# Substitutions in a nanobody directed at an alpha/beta fold hydrolase

The surface that this nanobody covers, on an alpha/beta fold hydrolase from Oscillatoriophycideae, is part loop and part helix, with acidic and polar side chains set among nonpolar ones. All structures here are computed, and every effect on binding is a prediction drawn from them rather than a measurement.

Target sequence: MHSTPLLLIHPIGVGLSRQFWHRFCSAWYQSGCTNPIYNPDLLGCGESEMPHIAYTPADWAAQLQHFLQTVIQKPVTLVVQGALLPVALELVQLQTQPNLIQKVALHNESMIEE

Starting nanobody: QVQLVESGGGVVQAGGSLRLSCAASGSGFSIFIIAWYRQAPGNVRRLVAAILLTNGRTNYEDSVRGRFTISRDNAENTVSLQMNSLKPEDTAIYYCNVLAYSKRSGGRPSSWGQGTQVTVSS

Predicted starting complex, target first:
Amino acid sequence: MHSTPLLLIHPIGVGLSRQFWHRFCSAWYQSGCTNPIYNPDLLGCGESEMPHIAYTPADWAAQLQHFLQTVIQKPVTLVVQGALLPVALELVQLQTQPNLIQKVALHNESMIEE
Amino acid sequence: QVQLVESGGGVVQAGGSLRLSCAASGSGFSIFIIAWYRQAPGNVRRLVAAILLTNGRTNYEDSVRGRFTISRDNAENTVSLQMNSLKPEDTAIYYCNVLAYSKRSGGRPSSWGQGTQVTVSS
């Protein structure tokens, strides 16, 4: 049996992208954990920067639901940077059967190592 | 790899209408945004309209709001841009582009196609 995948939700801000989780991912695997990690860029960030639109939490939740349904296709543990909790809550509300979110874990900025 | 074909351009009098289409082809990817851009002579390519396929939300450049409508054709794998009340300043080459996730790799914009010319005469 494979370990439950992690889906990481990076914070929104100037220059922020999936790279926010770089040290987290390194530490996760260095501790011997084998969970697959999915770390997409949110709309407007990183490789998903264009088109330049004023995106909302509902847009990001819809993106992540689509990603869950089309790319991951199995239940995940959602790891959320604290400022993006509204996005995670919206995503939970979007779940149907089967529910693709097994757990939600909050990750605050104090866990960002050098 | 996503391949895009724009169509529906032409020459039209000011006040007229045109309907552009964008057909996406290829396999192994999930498209979640389709956008129309335009490039007038001597200018950079600019966003005209976009639709987020994940929730149906649309976005329009201010100068086209109320005149242009982006929509998805549920019967075909195409997206259309209905352009009404056309003005000479709408003259440009129109391109579509998509954001897509591959089942094997992360998503990124597609390559640009040839575009379709729209010319509005006064």

Numbering runs sequentially along each chain, without an antibody scheme. At the outset, binder F32 and I33 in CDR1 lie against target L43, CDR2 gathers around target D59, and CDR3 reaches the target's helix through Y101 and its loop through R108. Each variant is built on the parent sequence, the best design up to that point.

(1) The L99->K variant is set against the parent sequence, and its predicted binding is inferior. Binder L99, in CDR3, only grazes target L43, S48, M50 and P51. Lysine adds a hydrogen bond to the backbone of target E49, and binder S30 gains one to target T70, but binder Y37 leaves target M50. The gains may not repay the cost of bringing a charge into partly nonpolar surroundings. The parent stays.

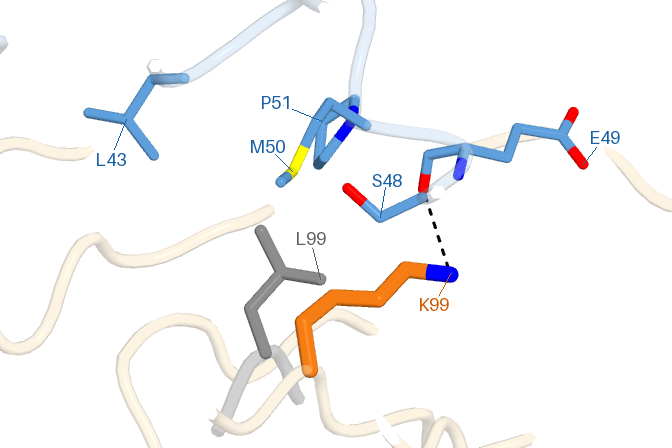
Binder L99->K beside target L43, S48, E49, M50 and P51, with the old side chain gray, the new one orange and target residues blue. Throughout, dashed lines are the polar contacts of just the one model drawn; the text follows the consensus of the predictions, so the two can differ.

(2) Swapping in L99->K and R108->E is predicted to make the nanobody a stronger binder. Binder R108 gives up its salt bridge with target E47, whose backbone now accepts a hydrogen bond from binder K99. The new glutamate bonds to target S48 and the backbone of target D41, despite the like charge of that aspartate. Since lysine alone is unfavorable, R108->E makes the difference in this pairing, perhaps through these bonds and by balancing the added positive charge. Both substitutions are carried forward.

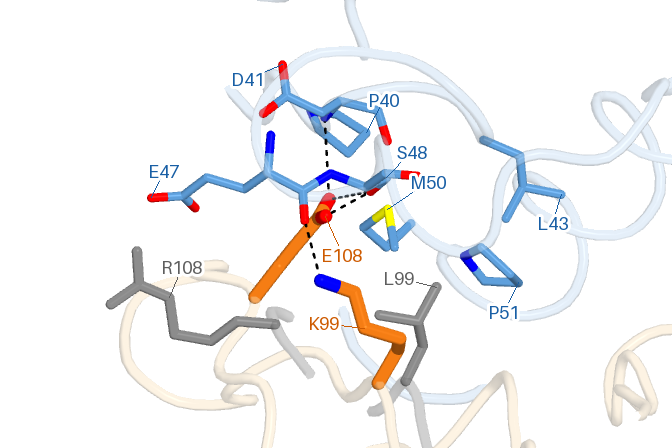
Binder R108->E and L99->K with target residues including D41, E47, S48 and M50.

(3) It seems from the models that S102->V, placed in the parent sequence, is unfavorable to binding. Binder S102 brushes target V71, while valine finds no lasting partner. So small a change in contact explains little, though a branched side chain may suit this part of CDR3 poorly. Serine is retained.

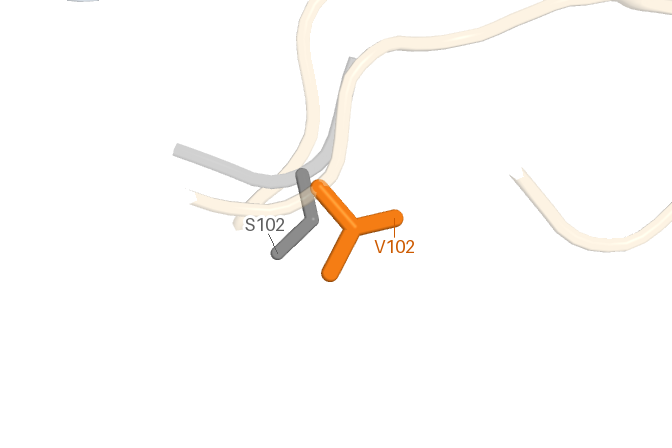
Binder S102->V, with no target residue near enough to draw.

(4) The mutant carrying S30->Y and F32->I is expected to bind less avidly than the parent. Binder S30 hydrogen-bonds to target H66 and T70; tyrosine instead lies across H66, T70 and V71, bonding only to the T70 backbone. Isoleucine scarcely reaches target L43, where the phenylalanine rested, and binder Y101 loses its bond to target Q63. Either substitution could be responsible, and neither is kept.

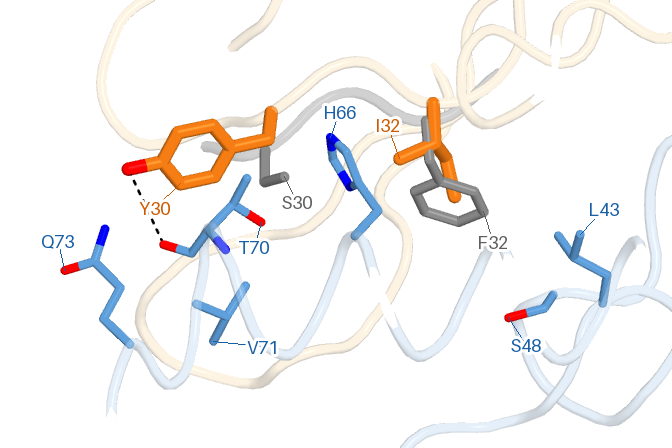
Binder S30->Y and F32->I with target residues including L43, H66, T70 and V71.

(5) Compared with the parent, the G28->D variant is about equal in predicted binding. Neither glycine nor aspartate at this CDR1 position holds a steady contact with the target, which plausibly explains why the added charge matters so little. The parent is unchanged.

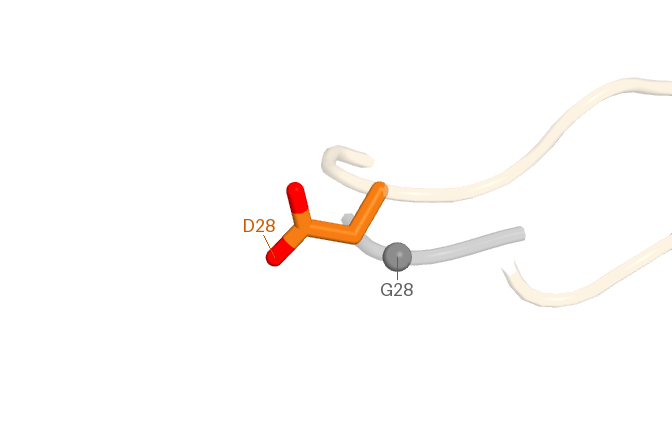
Binder G28->D, with no target residue within drawing range.

(6) Introducing N55->I, S102->D and G106->R leaves a far weaker predicted binder. In the parent, binder N55 hydrogen-bonds to target D59 and rests on A62, while binder S102 and G106 skim target V71 and R18, respectively. The variant cannot be placed reliably on the target, so its contacts are unknown. An isoleucine side chain cannot supply the asparagine's bond, but the new CDR3 charges may also contribute. All three are discarded.

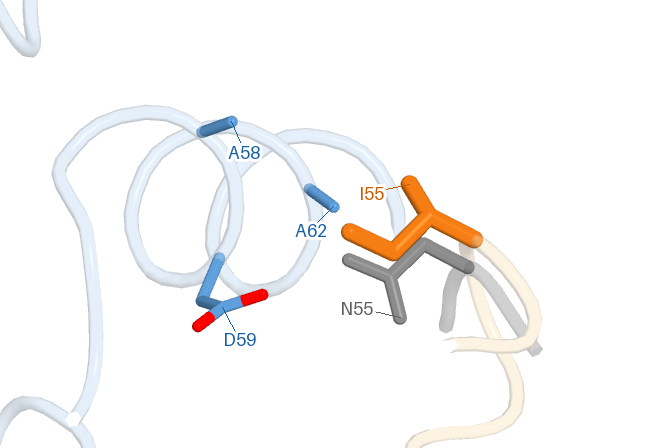
Binder N55->I with target A58, D59 and A62.

(7) In the models, S105->T appears favorable to binding. Neither residue at this CDR3 position engages the target steadily, and elsewhere binder I33 loses its packing against target L43. The contacts do not account for the improvement. Threonine joins the parent sequence.

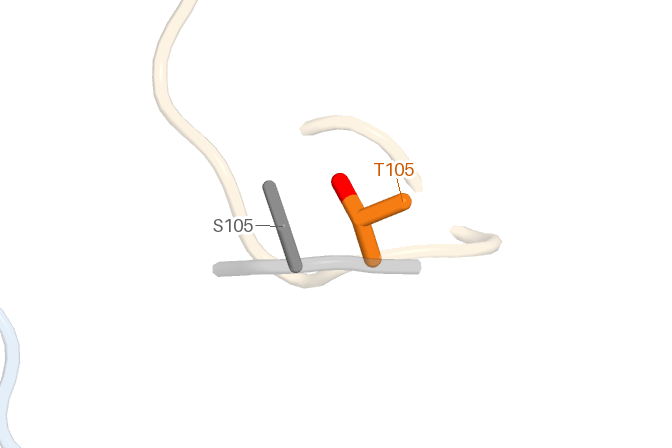
Binder S105->T, with no target residue close enough to show.

(8) The mutant with L52->N, N59->D and E108->Y is expected to bind far less avidly than the parent. Binder L52 had lain against target Y55 and D59, binder N59 against target I53, and binder E108 had bonded to target S48. No dependable bound arrangement emerges for the variant. Lost nonpolar packing in CDR2, an added acid near an acidic surface and a bulky ring in CDR3 are all possible causes. The parent stands.

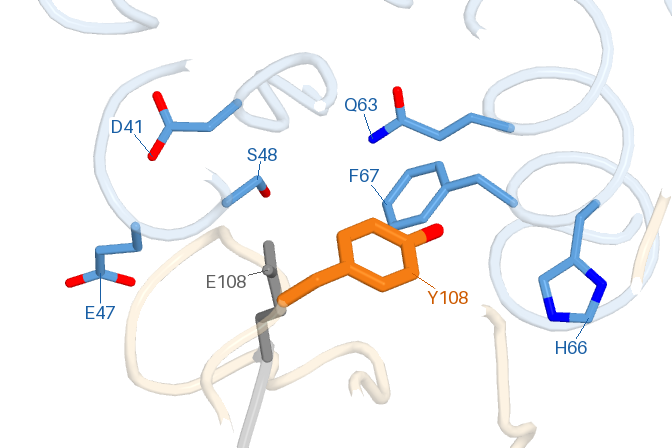
Binder E108->Y, with the variant laid onto the parent's pose, among target D41, E47, S48, Q63, H66 and F67.

(9) Set against the parent, the variant with R57->H, K99->Q and G106->M is far inferior in computed binding. Histidine still hydrogen-bonds to target D59, but lacks the arginine's salt bridge to it and its bond to the backbone of target A54. Glutamine gives up the lysine's bond to the target E47 backbone, and binder E108 loses its bond to target S48. Methionine adds packing against target P40, Q63 and F67, apparently too little to offset these polar losses. None is adopted.

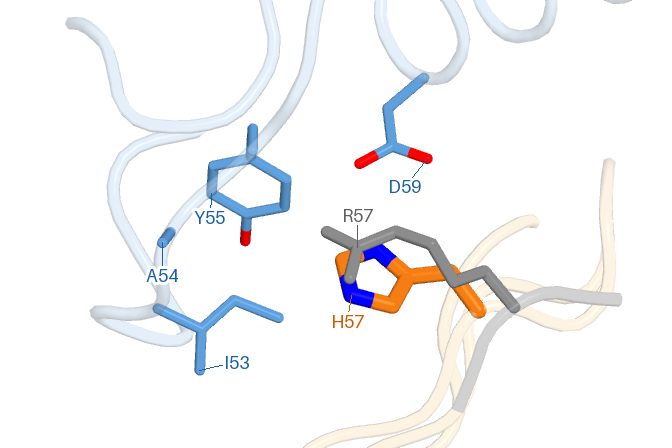
Binder R57->H with target I53, A54, Y55 and D59.

(10) Swapping in G28->D, K103->R and P109->Y yields a stronger predicted binder. Binder positions 28 and 109 remain without steady target contacts, and arginine grazes target T70 and V71 as lysine did. Elsewhere, binder T54 now meets target Q63, and binder K99 settles against target M50. The benefit may come indirectly through loop shape. G28->D alone was neutral earlier, which hints at the CDR3 pair without isolating either. All three pass into the parent.

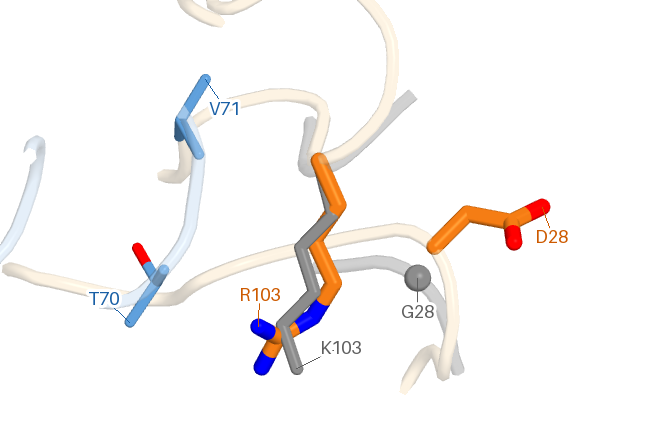
Binder K103->R and G28->D, shown with target T70 and V71.

(11) Placed in this parent, R103->S and G106->K seem unfavorable to modeled binding. Serine loses the arginine's light touch on target T70 and V71. Lysine packs against target Y38 and V71, where glycine only skimmed F67 and V71, but binder T54 and E108 lose their packing on target Q63 and S48, respectively. The new contact may come at the expense of the existing fit, and the pair is dropped.

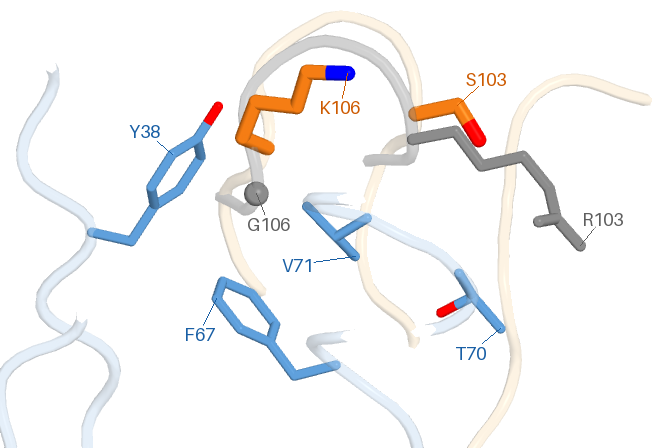
Binder G106->K and R103->S with target Y38, F67, T70 and V71.

(12) The I34->V mutant is expected to bind far less avidly than the parent. Neither side chain at this CDR1 position makes steady contact with the target, yet the interface shifts. Binder S30 loses packing on target T70, and binder E108 approaches the like charge of target D41, although binder I31 and I33 gain contacts with target H66 and L43. Isoleucine may support CDR1 from within, so that even one missing methyl group matters. It is retained.

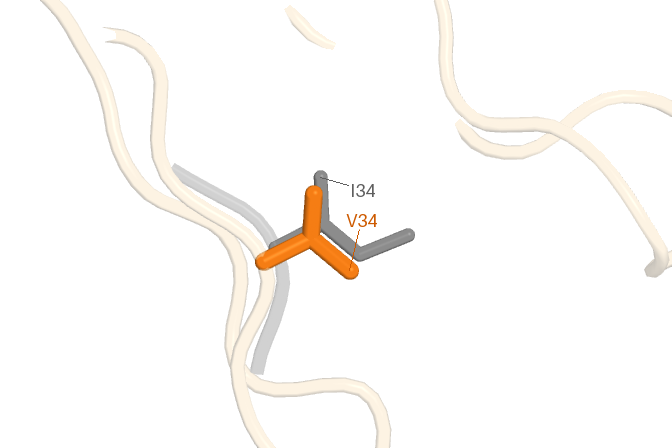
Binder I34->V, with no target residue near enough to appear.

(13) When the S30->G variant is compared with the parent, its predicted binding is far inferior. Binder S30 hydrogen-bonds to target H66 and T70 and packs against the latter, whereas glycine merely brushes H66. Binder T54 also leaves target Q63. The small hydroxyl probably fastens CDR1 to the helix, and glycine may loosen the loop besides. Serine stays.

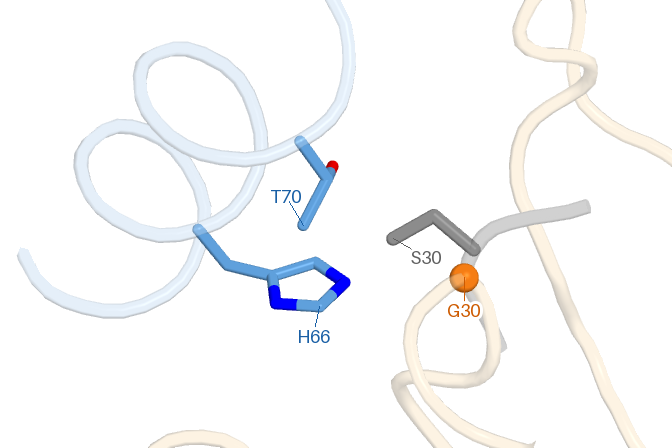
Binder S30->G with target H66 and T70.

(14) Introducing I33->M and S102->A leaves an about equally good binder, by prediction. Methionine keeps the isoleucine's contact with target P51 and extends to Y55, while alanine grazes target V71 as serine did. Binder L52 gains target L43 as binder T54 loses target Q63. Gains and losses seem to cancel, and the parent is kept.

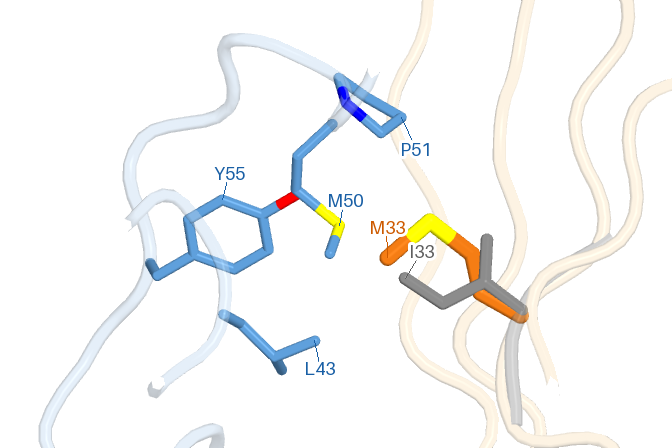
Binder I33->M with target L43, M50, P51 and Y55.

(15) The models suggest that I33->E together with R57->P is strongly unfavorable to binding. Glutamate trades packing on target P51 for hydrogen bonds to target H52 and Y55. Proline touches target I53 but cannot reproduce the arginine's salt bridge to target D59 or its bond to the A54 backbone. Binder S30, T54 and K99 also lose packing. Removal of R57 is a plausible cause, as in variant 9, though neither variant isolates it. Both substitutions are rejected.

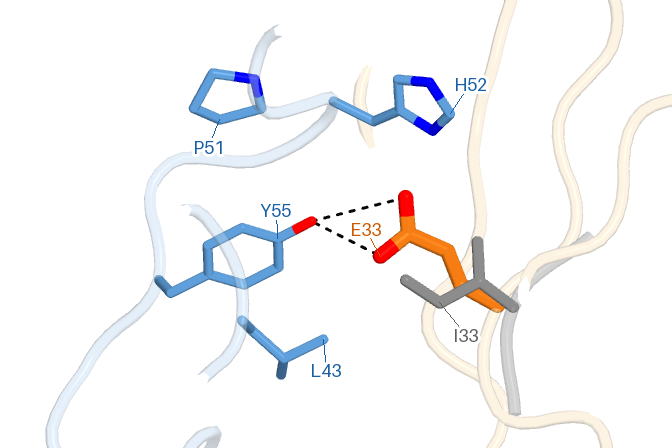
Binder I33->E with target L43, P51, H52 and Y55.

(16) The mutant bearing S30->N, Y101->F and E108->W is expected to bind far less avidly than the parent. Asparagine keeps the serine's bond to target T70 but not that to H66. Phenylalanine, lacking the tyrosine hydroxyl, loses the bond to target Q63 and packs only against F67. Tryptophan exchanges the glutamate's hold on target S48 for a bond to the D41 backbone and packing on E47. Extra packing by binder F32 and I33 apparently cannot replace the lost hydrogen bonds, and the parent stays.

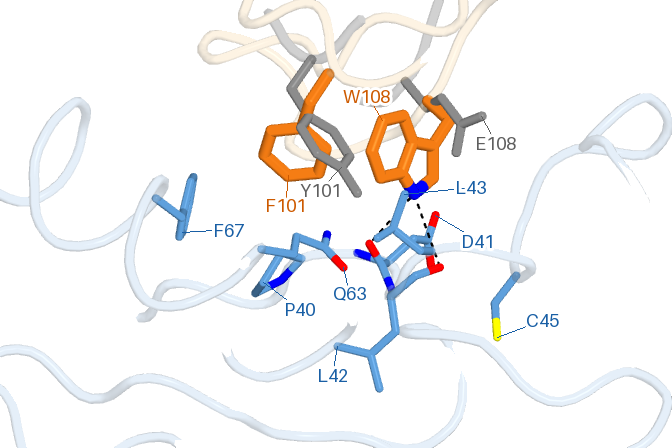
Binder E108->W and Y101->F, with the parent laid onto the variant's pose, among target residues including D41, L43, Q63 and F67.

The best design overall is variant 10, which carries G28->D, L99->K, K103->R, S105->T, R108->E and P109->Y. Its predicted binding is far better than that of the starting nanobody, and its interface is modeled with confidence.

Final sequence: QVQLVESGGGVVQAGGSLRLSCAASGSDFSIFIIAWYRQAPGNVRRLVAAILLTNGRTNYEDSVRGRFTISRDNAENTVSLQMNSLKPEDTAIYYCNVKAYSRRTGGEYSSWGQGTQVTVSS

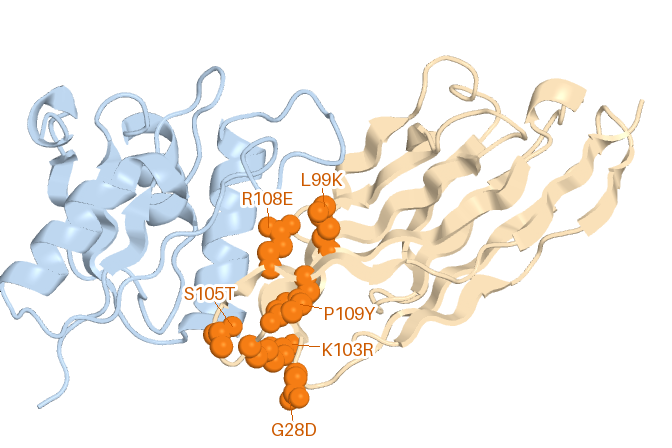
The whole final complex, with the target pale blue, the binder pale orange and side chains that differ from the start as orange spheres.

Along the target's helix, the predictions favor hydrogen bonds backed by packing: a small hydroxyl at binder 30 for target H66 and T70, and tyrosine at binder 101 for target Q63, F67 and V71. Around target D59 they favor binder R57 for its charge, N55 as a hydrogen-bond donor and L52 as nonpolar cover. On the target's loop, they favor nonpolar side chains at binder 32 and 33 against target L43 and P51, and binder K99 paired with E108 at target M50 and S48. Of these preferences, serine 30 is the most directly tested, while most others rest on combined substitutions.

The predictions also favor keeping binder I34, T105 and the jointly introduced D28, R103 and Y109, although these touch the target little or not at all. They weigh against lysine 99 without its glutamate partner, valine at binder 34 or 102, and trading established hydrogen bonds or the salt bridge to target D59 for bulkier packing.